# Antibody Fv substitutions against a Burkholderiales putative zinc-finger protein

Target, a putative zinc-finger domain-containing protein from Burkholderiales (possibly a single domain of it): MPETPPSRPPRRLLPDCEEVHHLTMKSMDVPLSWAERLRMRSHLAICDACTRFSAQMRTLREAMHRLGREE

Starting antibody Fv: VH: QVQLVQSGAEVKKPGASVKVSCRASGYTIADHITHWVRQAPGQGLEWMGWSIAEFGLTNYTQKFQGRVTLTTDTSINTAYMELSRLRPDDTAVYYCARRLRGPFGGSYLDPWGQGTLVTVSS VL: QSVLTQPPSASGSPGQSVTISCTGTSNDLGGYSFVSWYQHHPGKAPKLMIYEDSKRPSGVPDRFSGSKSGNTASLTVSGLQAEDEADYYCNSFGDNGSAVFGGGTKLTVL

Modelled complex:
């Protein structure tokens, strides 16, 4: 049994673009945990591409919410 | 005024270690990523690593993995680069620099420290 | 490690223009990547000349301009002056936060 939540294998010391892409997509549907937000923030601090990707996904989510609301 | 001021030049023998300090003024060093870059005589700029004091994270070029240690003392607003097991080809000017982002999210280095010459002579 | 390719030298006469190229792969300079340029006089700190491909920081003369198209960035220095004689480095950042530098271009003013 893992010593942490069962869904989490050992992670790399630093998160990479693939993990942050996954967390960005997950955050569009559900709130991220504190640990997930911290890992995301740490990578976004160093990766310009992922920062721009994340911002574009937020813009898309806002647009989808507007379309889903009744006029 | 935003600036980075580095410790003075050092002369070392092979096998020794050197620790270069980089003191920030005009901003809080813990709020920013600090990069370390060196230039050997006749060579270009060579990236060594970065540190993020906020997250307690570092990353190094594979070439320096195991020989370089980056630390930060936030109480005196100072970053440090320690390089161990020095060789004559570690003779270089060592720079620290702050990483910033522009309004479109692109990173750049500003300011840079004045540089610290480390001479390793056999 | 990724390397950005610059010509080792460039030259021009006072008052003329010189363009320095910086070429990388699509991973280095394509897509979401930005380029910065640094001027380096021996014995001094490198100085930021261009960021986000084409922006000039305050205090950099408008005779310095930058651009990027595809995997190639360019620094153009017009109205060359003697003090422009220096080494020039392009830079981008990798996904792991590394600063990837070009090999540098020694600009000589004839």

The site was mostly helical. It ran from L38 to R52, with C47 in a loop, and also took in P9, L14 and C17. It offered hydrophobic side chains (L14, L38, I46), two arginines (R41, R52) and an aspartate (D48).

Antibody residues carry the prefix H: (heavy) or L: (light), and target residues have none. Numbering is sequential along each chain and follows no antibody scheme. All structures and outcomes here were computed, and no affinity was measured. Each trial was made on the current lead, initially the starting Fv, and compared with it.

## 1. H:R101Y

H:R101, in CDR-H3, formed a salt bridge with D48, hydrogen-bonded to the backbone of L44 and C47, and both packed against and hydrogen-bonded to T51. Replacing it with tyrosine reduced predicted binding, and the change was discarded.

The variant could not be placed reliably on the target. Tyrosine has neither the charge nor the multiple hydrogen-bond donors of arginine, so it probably could not maintain this polar network.

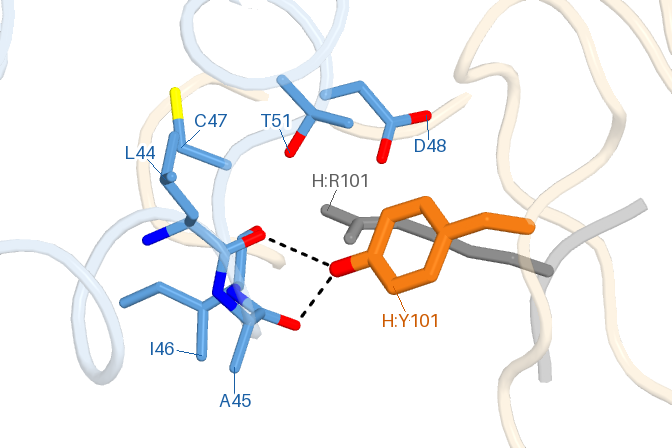
H:R101Y near target L44 to D48 and T51, with the old side chain in gray, the new one in orange and target residues in blue. Here and below, any dashes link polar atoms that lie close in one sampled model; only those that persist from model to model count as bonds in the text.

## 2. H:I52V

H:I52, in CDR-H2, made only glancing contact with A45 and I46. Shortening it to valine was predicted to be neutral, and isoleucine stayed.

The valine had no consistent contact with the target. Elsewhere, H:R99 gained a hydrogen bond to the A45 backbone and L:K68 came near the like-charged R52. The H:E54 salt bridge with R41 was lost, as was packing of H:I33 on A45 and H:F55 on L38. These shifts produced no net effect, suggesting that the extra methyl group contributed little.

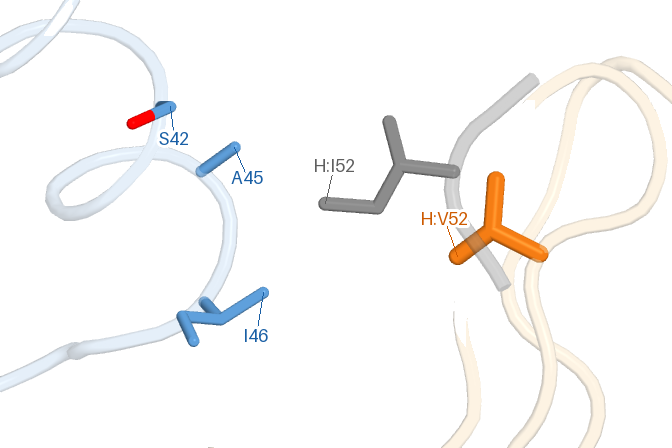
H:I52V with target S42, A45 and I46.

## 3. H:F55Y/L:D95L

H:F55, in CDR-H2, packed against L38, R41 and S42, while L:D95, in CDR-L3, lay against C17 and C47. Together, the added ring hydroxyl and the swap of an acid for leucine left predicted binding essentially unchanged. Neither was kept.

The modelled arrangement was too uncertain to assign new contacts. Both substitutions may have been tolerated, or their effects may have cancelled.

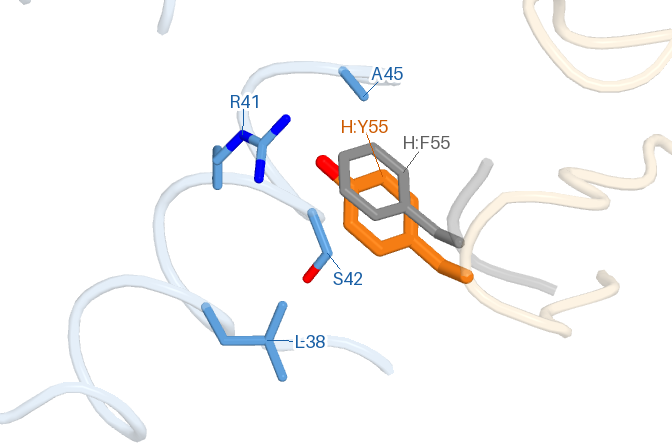
H:F55Y with target L38, R41, S42 and A45.

## 4. H:S107P

H:S107, in CDR-H3, hydrogen-bonded to D48 through both its backbone and its side chain. Proline at this position gave a predicted loss and was not adopted.

No dependable binding geometry emerged. Proline lacks both the hydroxyl and the backbone NH of serine, so it probably gave up the bonds to D48, and its ring may also have distorted the loop.

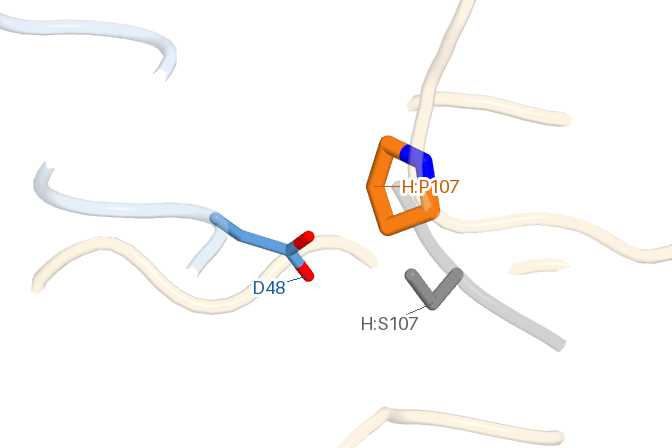
H:S107P with target D48.

## 5. H:S107Y

The same serine, with its backbone and side-chain bonds to D48, was replaced by tyrosine. This was predicted to be deleterious, so serine remained.

The position of the Fv was again uncertain. Tyrosine retains a backbone NH and a hydroxyl, but carries the hydroxyl at the far end of a bulky ring. Taken with the proline result, this suggested a need for a small residue able to donate hydrogen bonds close to the main chain.

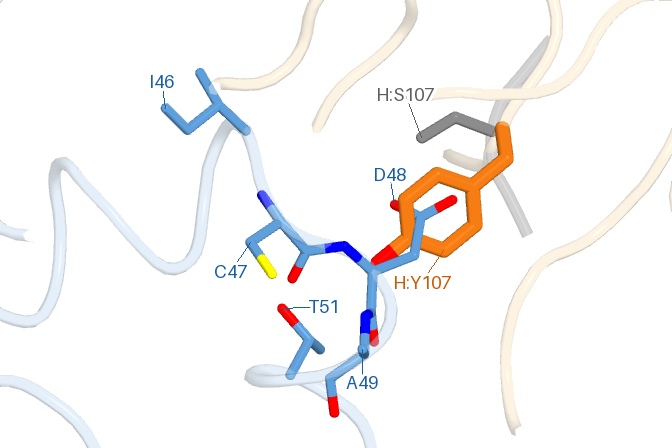
H:S107Y, with the variant laid onto the earlier design's pose, beside target I46 to A49 and T51.

## 6. H:I33V/H:G106D

H:I33, in CDR-H1, packed against A45 and I46, and H:G106, in CDR-H3, only brushed D48. The double substitution yielded a predicted gain and became the current lead.

H:V33 packed on I46 alone, while H:D106 sat at the edge of contact with D48 and R52. H:R101 lost its bond to the C47 backbone, and L:Y32 no longer packed on A49 or R52. These contacts did not explain the gain. A smaller residue at H:33 or an acid near R52 might have helped, but this trial could not separate the two.

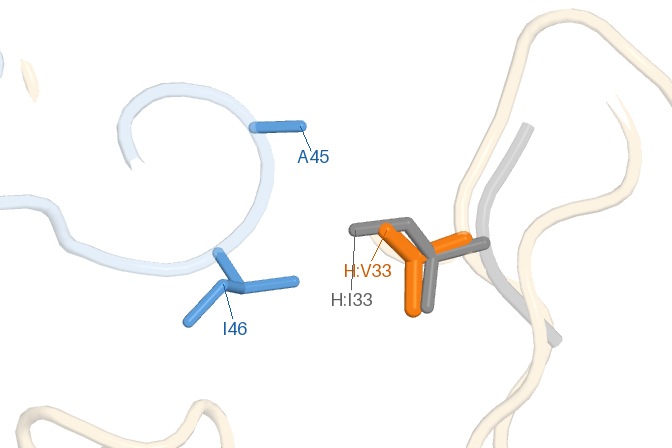
H:I33V with target A45 and I46.

## 7. H:F55D

H:F55, whose ring rested on L38, R41 and S42, was changed to aspartate. The result was a large predicted loss, and the lead was left as it stood.

The variant had no well-defined placement. An acid near R41 might seem attractive, but H:E54 already paired with that arginine. Aspartate probably sacrificed the broad nonpolar contact of the ring and put a charge beside L38. Tyrosine, which preserves the ring, had caused no such loss, although it was tested only in a pair.

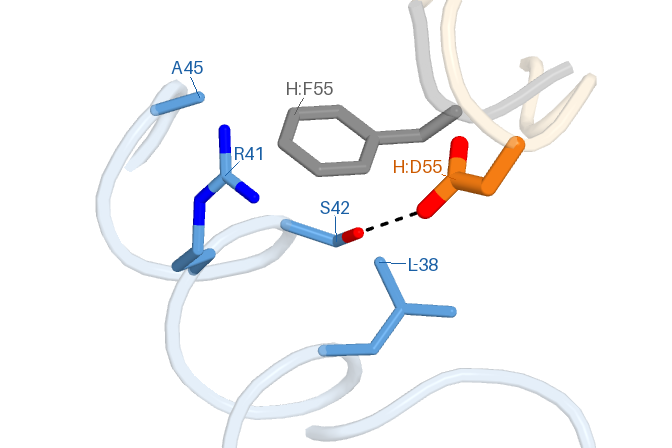
H:F55D with target L38, R41, S42 and A45.

## 8. H:T58D

H:T58, in CDR-H2, had marginal contact with L14. Predicted binding was unchanged with aspartate, which was not carried forward.

The new side chain found no stable partner on the target. H:F55 gained packing on A45, while H:V33 lost its packing on I46. The position appeared too peripheral for the added charge to matter.

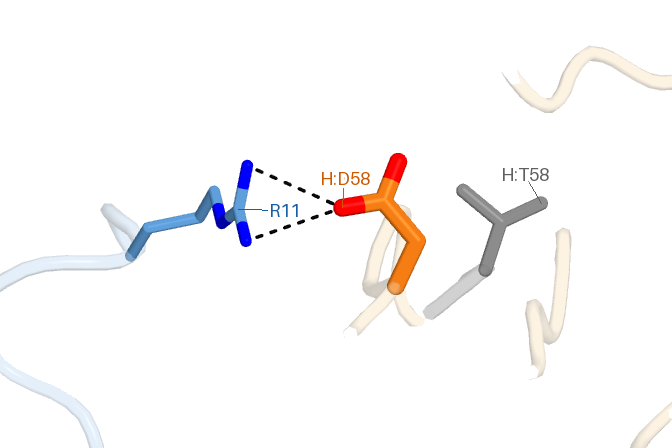
H:T58D with target R11.

## 9. L:N96D

L:N96, in CDR-L3, grazed I46. Converting its amide to a carboxylate was predicted to be neutral, and asparagine was retained.

Aspartate made the same faint contact. The two residues are nearly identical in shape, and the charge was probably exposed enough to bring neither cost nor benefit.

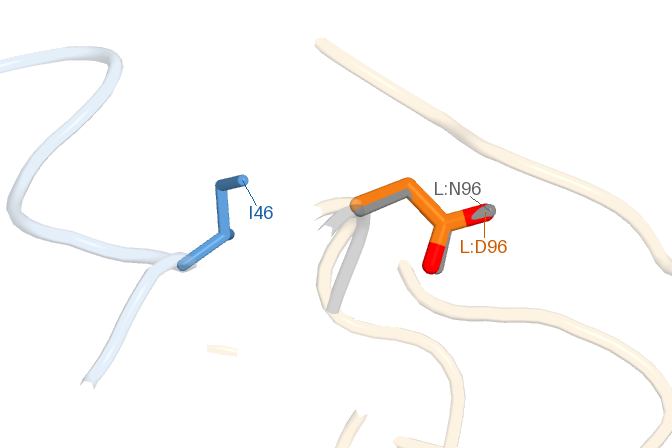
L:N96D, with the old binder laid onto the new pose, beside target I46.

## 10. H:R99K

H:R99, in CDR-H3, formed a salt bridge with D48, packed against I46 and hydrogen-bonded to the I46 backbone. Lysine preserved the positive charge. Predicted binding was reduced, and the substitution was dropped.

The model did not settle on a trustworthy complex. Charge alone was apparently insufficient: the flat guanidinium group of arginine can engage a carboxylate and a backbone carbonyl at once, which is harder for the single amino group of lysine.

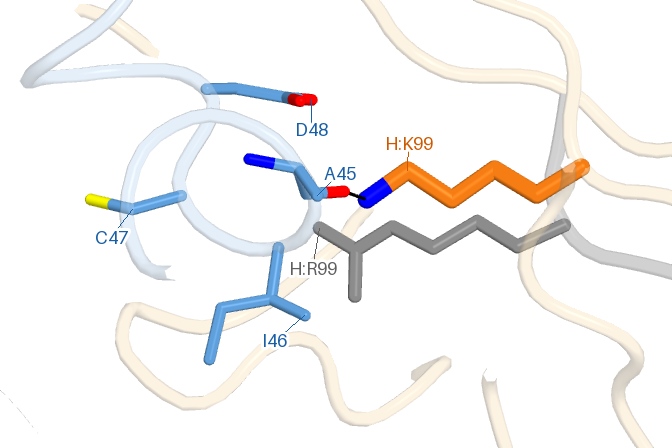
H:R99K with target A45, I46, C47 and D48.

## 11. H:E54I

H:E54, in CDR-H2, formed a salt bridge with R41. Exchanging it for isoleucine led to a predicted loss, so glutamate stayed.

New contacts could not be read with any confidence. Isoleucine cannot pair with R41, which is the simplest explanation. The salt bridge had also disappeared in trial 2 without a net penalty, however, so a branched hydrophobic residue may have been unfavorable in its own right.

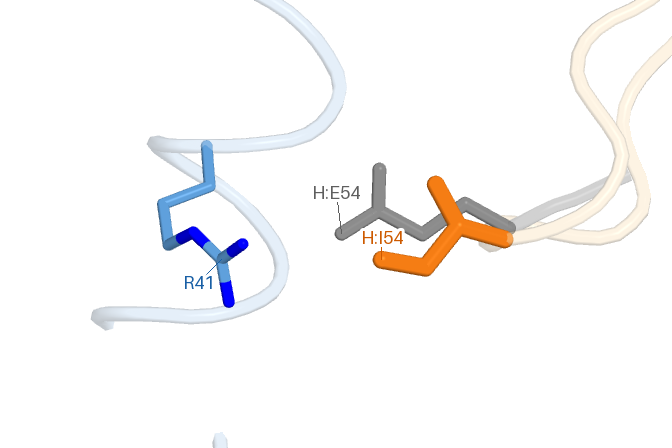
H:E54I with target R41.

## 12. L:Y32K

In the current lead, L:Y32 of CDR-L1 held the target only through a hydrogen bond from its backbone to R52. Lysine here was predicted to be beneficial and was carried forward.

L:K32 kept that bond, as expected for a main-chain interaction, and added no contact. The tyrosine ring had already stopped packing on the target in trial 6 and was apparently dispensable. The contacts did not show why lysine was favored, particularly so near another positive charge.

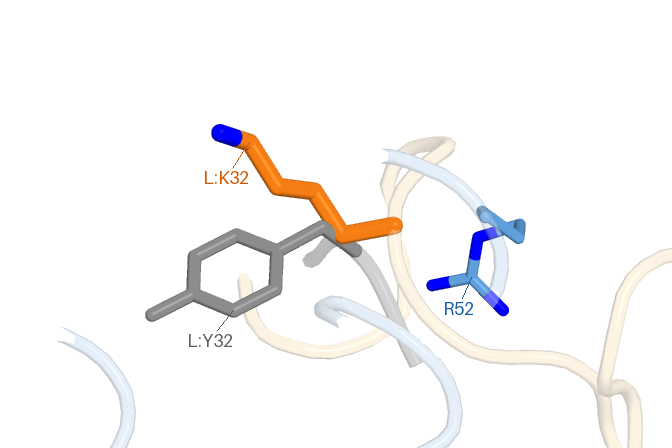
L:Y32K with target R52.

## 13. H:R101L

H:R101 now hydrogen-bonded to T51 and to the backbone of L44 and A45, packed against A45 and T51, and retained its salt bridge with D48. With leucine in its place, predicted binding fell sharply, and the variant was set aside.

No reliable docked structure was obtained. Leucine could offer some packing but none of the polar interactions. The losses with both leucine and tyrosine suggested that this position depended on the charge and hydrogen bonding of arginine, for which bulk was no substitute.

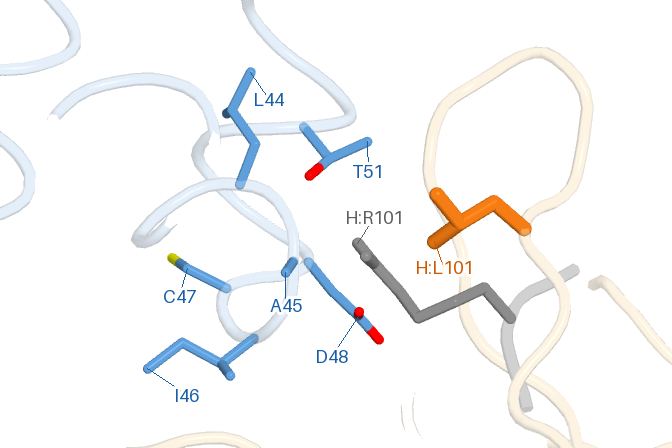
H:R101L with target L44 to D48 and T51.

## 14. H:F104G

H:F104, in CDR-H3, only skimmed T51 and R52 despite its size. Removing the side chain improved predicted binding, and this variant became the current lead.

H:G104 remained in faint contact with R52. The main change was at H:D106, which formed a salt bridge with R52 while also approaching the like-charged D48. Losing the ring, or gaining the backbone freedom of glycine, may have allowed the loop to settle where the aspartate could reach R52.

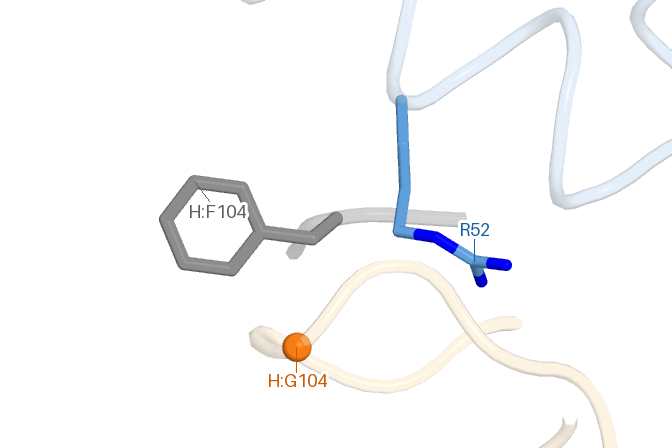
H:F104G with target R52.

## 15. H:G104Y

H:G104, at the fringe of contact with R52, was replaced by tyrosine. The substitution was predicted to be deleterious, and glycine was kept.

Tyrosine made no more contact than glycine had. H:D106 lost both its salt bridge with R52 and its proximity to D48, and H:V33 lost the packing on A45 that it had in the lead. Both aromatic residues at H:104 thus compared poorly with glycine, supporting the inference that this position mattered through the shape of the loop.

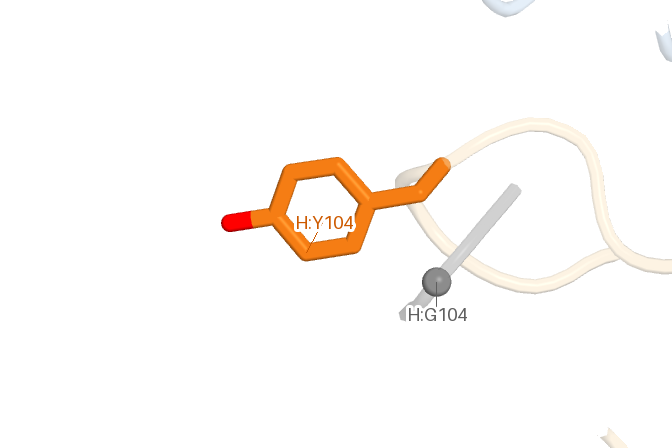
H:G104Y, with no target residue close enough to be drawn.

## 16. L:D95S

L:D95 packed against C17 and C47 without forming a salt bridge. Serine made no appreciable difference to predicted binding and was not adopted.

The smaller residue had only light contact with C17, H43, I46 and C47. Neither the charge nor the packing of the aspartate seemed essential, in keeping with the neutral result for the pair that included L:D95L.

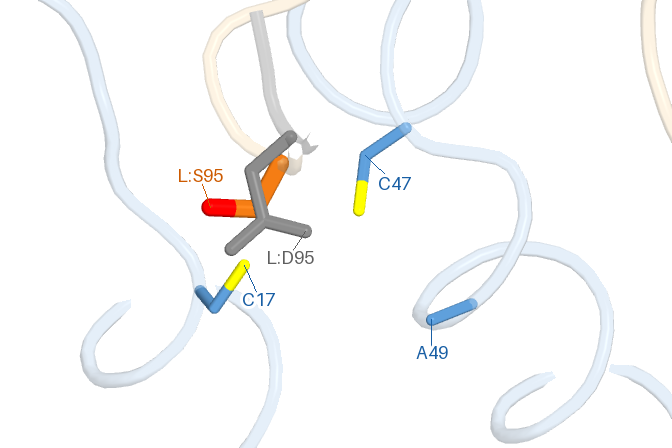
L:D95S with target C17, C47 and A49.

## 17. H:V33I

H:V33 packed against A45 and I46 in the current lead. Restoring the original isoleucine, with H:D106 left in place, gave a predicted loss, so valine remained.

Isoleucine packed on the same residues, and H:R101 gained a bond to the A45 backbone, so the contacts did not account for the loss. The extra methyl group may have crowded a tight fit. This reversion isolated a preference for valine in the present background and suggested that it had contributed in trial 6. The separate effect of H:G106D remained unknown.

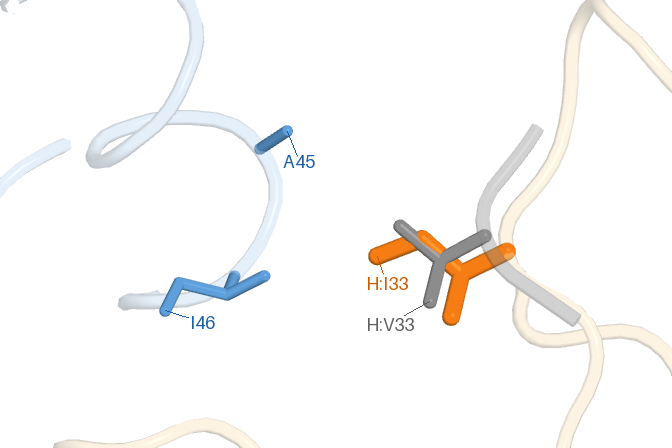
H:V33I with target A45 and I46.

## 18. H:L57T

H:L57, in CDR-H2, packed against L14. Threonine produced a predicted gain and was carried forward.

H:T57 still packed on L14, and H:W50 regained a contact with L14 that it had made in the starting Fv. The shorter side chain may have left room for the tryptophan to share this leucine.

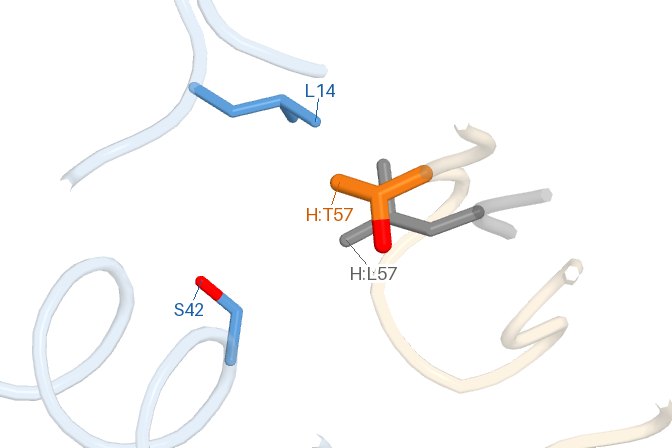
H:L57T with target L14 and S42.

## The final design and what the target favors

The best design overall was the lead after trial 18, H:I33V/H:L57T/H:F104G/H:G106D/L:Y32K. Its predicted binding was greatly improved over the starting Fv, although confidence in the modelled interface was only moderate.

Final Fv: VH: QVQLVQSGAEVKKPGASVKVSCRASGYTIADHVTHWVRQAPGQGLEWMGWSIAEFGTTNYTQKFQGRVTLTTDTSINTAYMELSRLRPDDTAVYYCARRLRGPGGDSYLDPWGQGTLVTVSS VL: QSVLTQPPSASGSPGQSVTISCTGTSNDLGGKSFVSWYQHHPGKAPKLMIYEDSKRPSGVPDRFSGSKSGNTASLTVSGLQAEDEADYYCNSFGDNGSAVFGGGTKLTVL

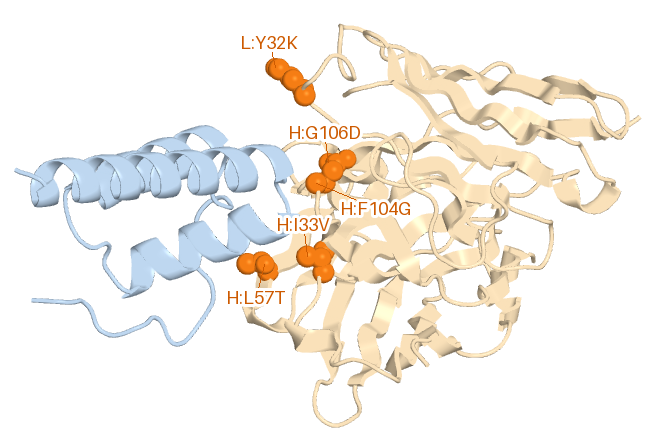
The whole final complex, with the target in pale blue, the Fv in pale orange and side chains that differ from the start as orange spheres.

The predictions favored a polar core built around D48. H:R99 and H:R101 both formed salt bridges with it while bonding to the nearby target backbone, and H:S107 added short-range hydrogen bonds. Arginine was preferred at the first two positions and serine at the third.

Beside this core, the predictions favored an aromatic ring at H:55 against L38, R41 and S42, and an acid at H:54 facing R41. Compact side chains suited the hydrophobic contacts: valine at H:33 on A45 and I46, and threonine at H:57 on L14. H:W50 packed on L14 and I46, and H:N59 on L14, but neither was varied.

Near R52, glycine was favored at H:104 and lysine over tyrosine at L:32. The final model held R52 through the backbones of H:G105 and L:K32. H:D106 remained close to D48 but no longer bridged to R52, so that salt bridge should not be relied on. H:52, H:58, L:95 and L:96 were indifferent to the substitutions tried.

The predictions argued against lysine at H:99, proline or tyrosine at H:107, isoleucine at H:33 or H:54, and aromatic bulk at H:104. The changes most strongly disfavored were leucine in place of H:R101 and aspartate in place of H:F55.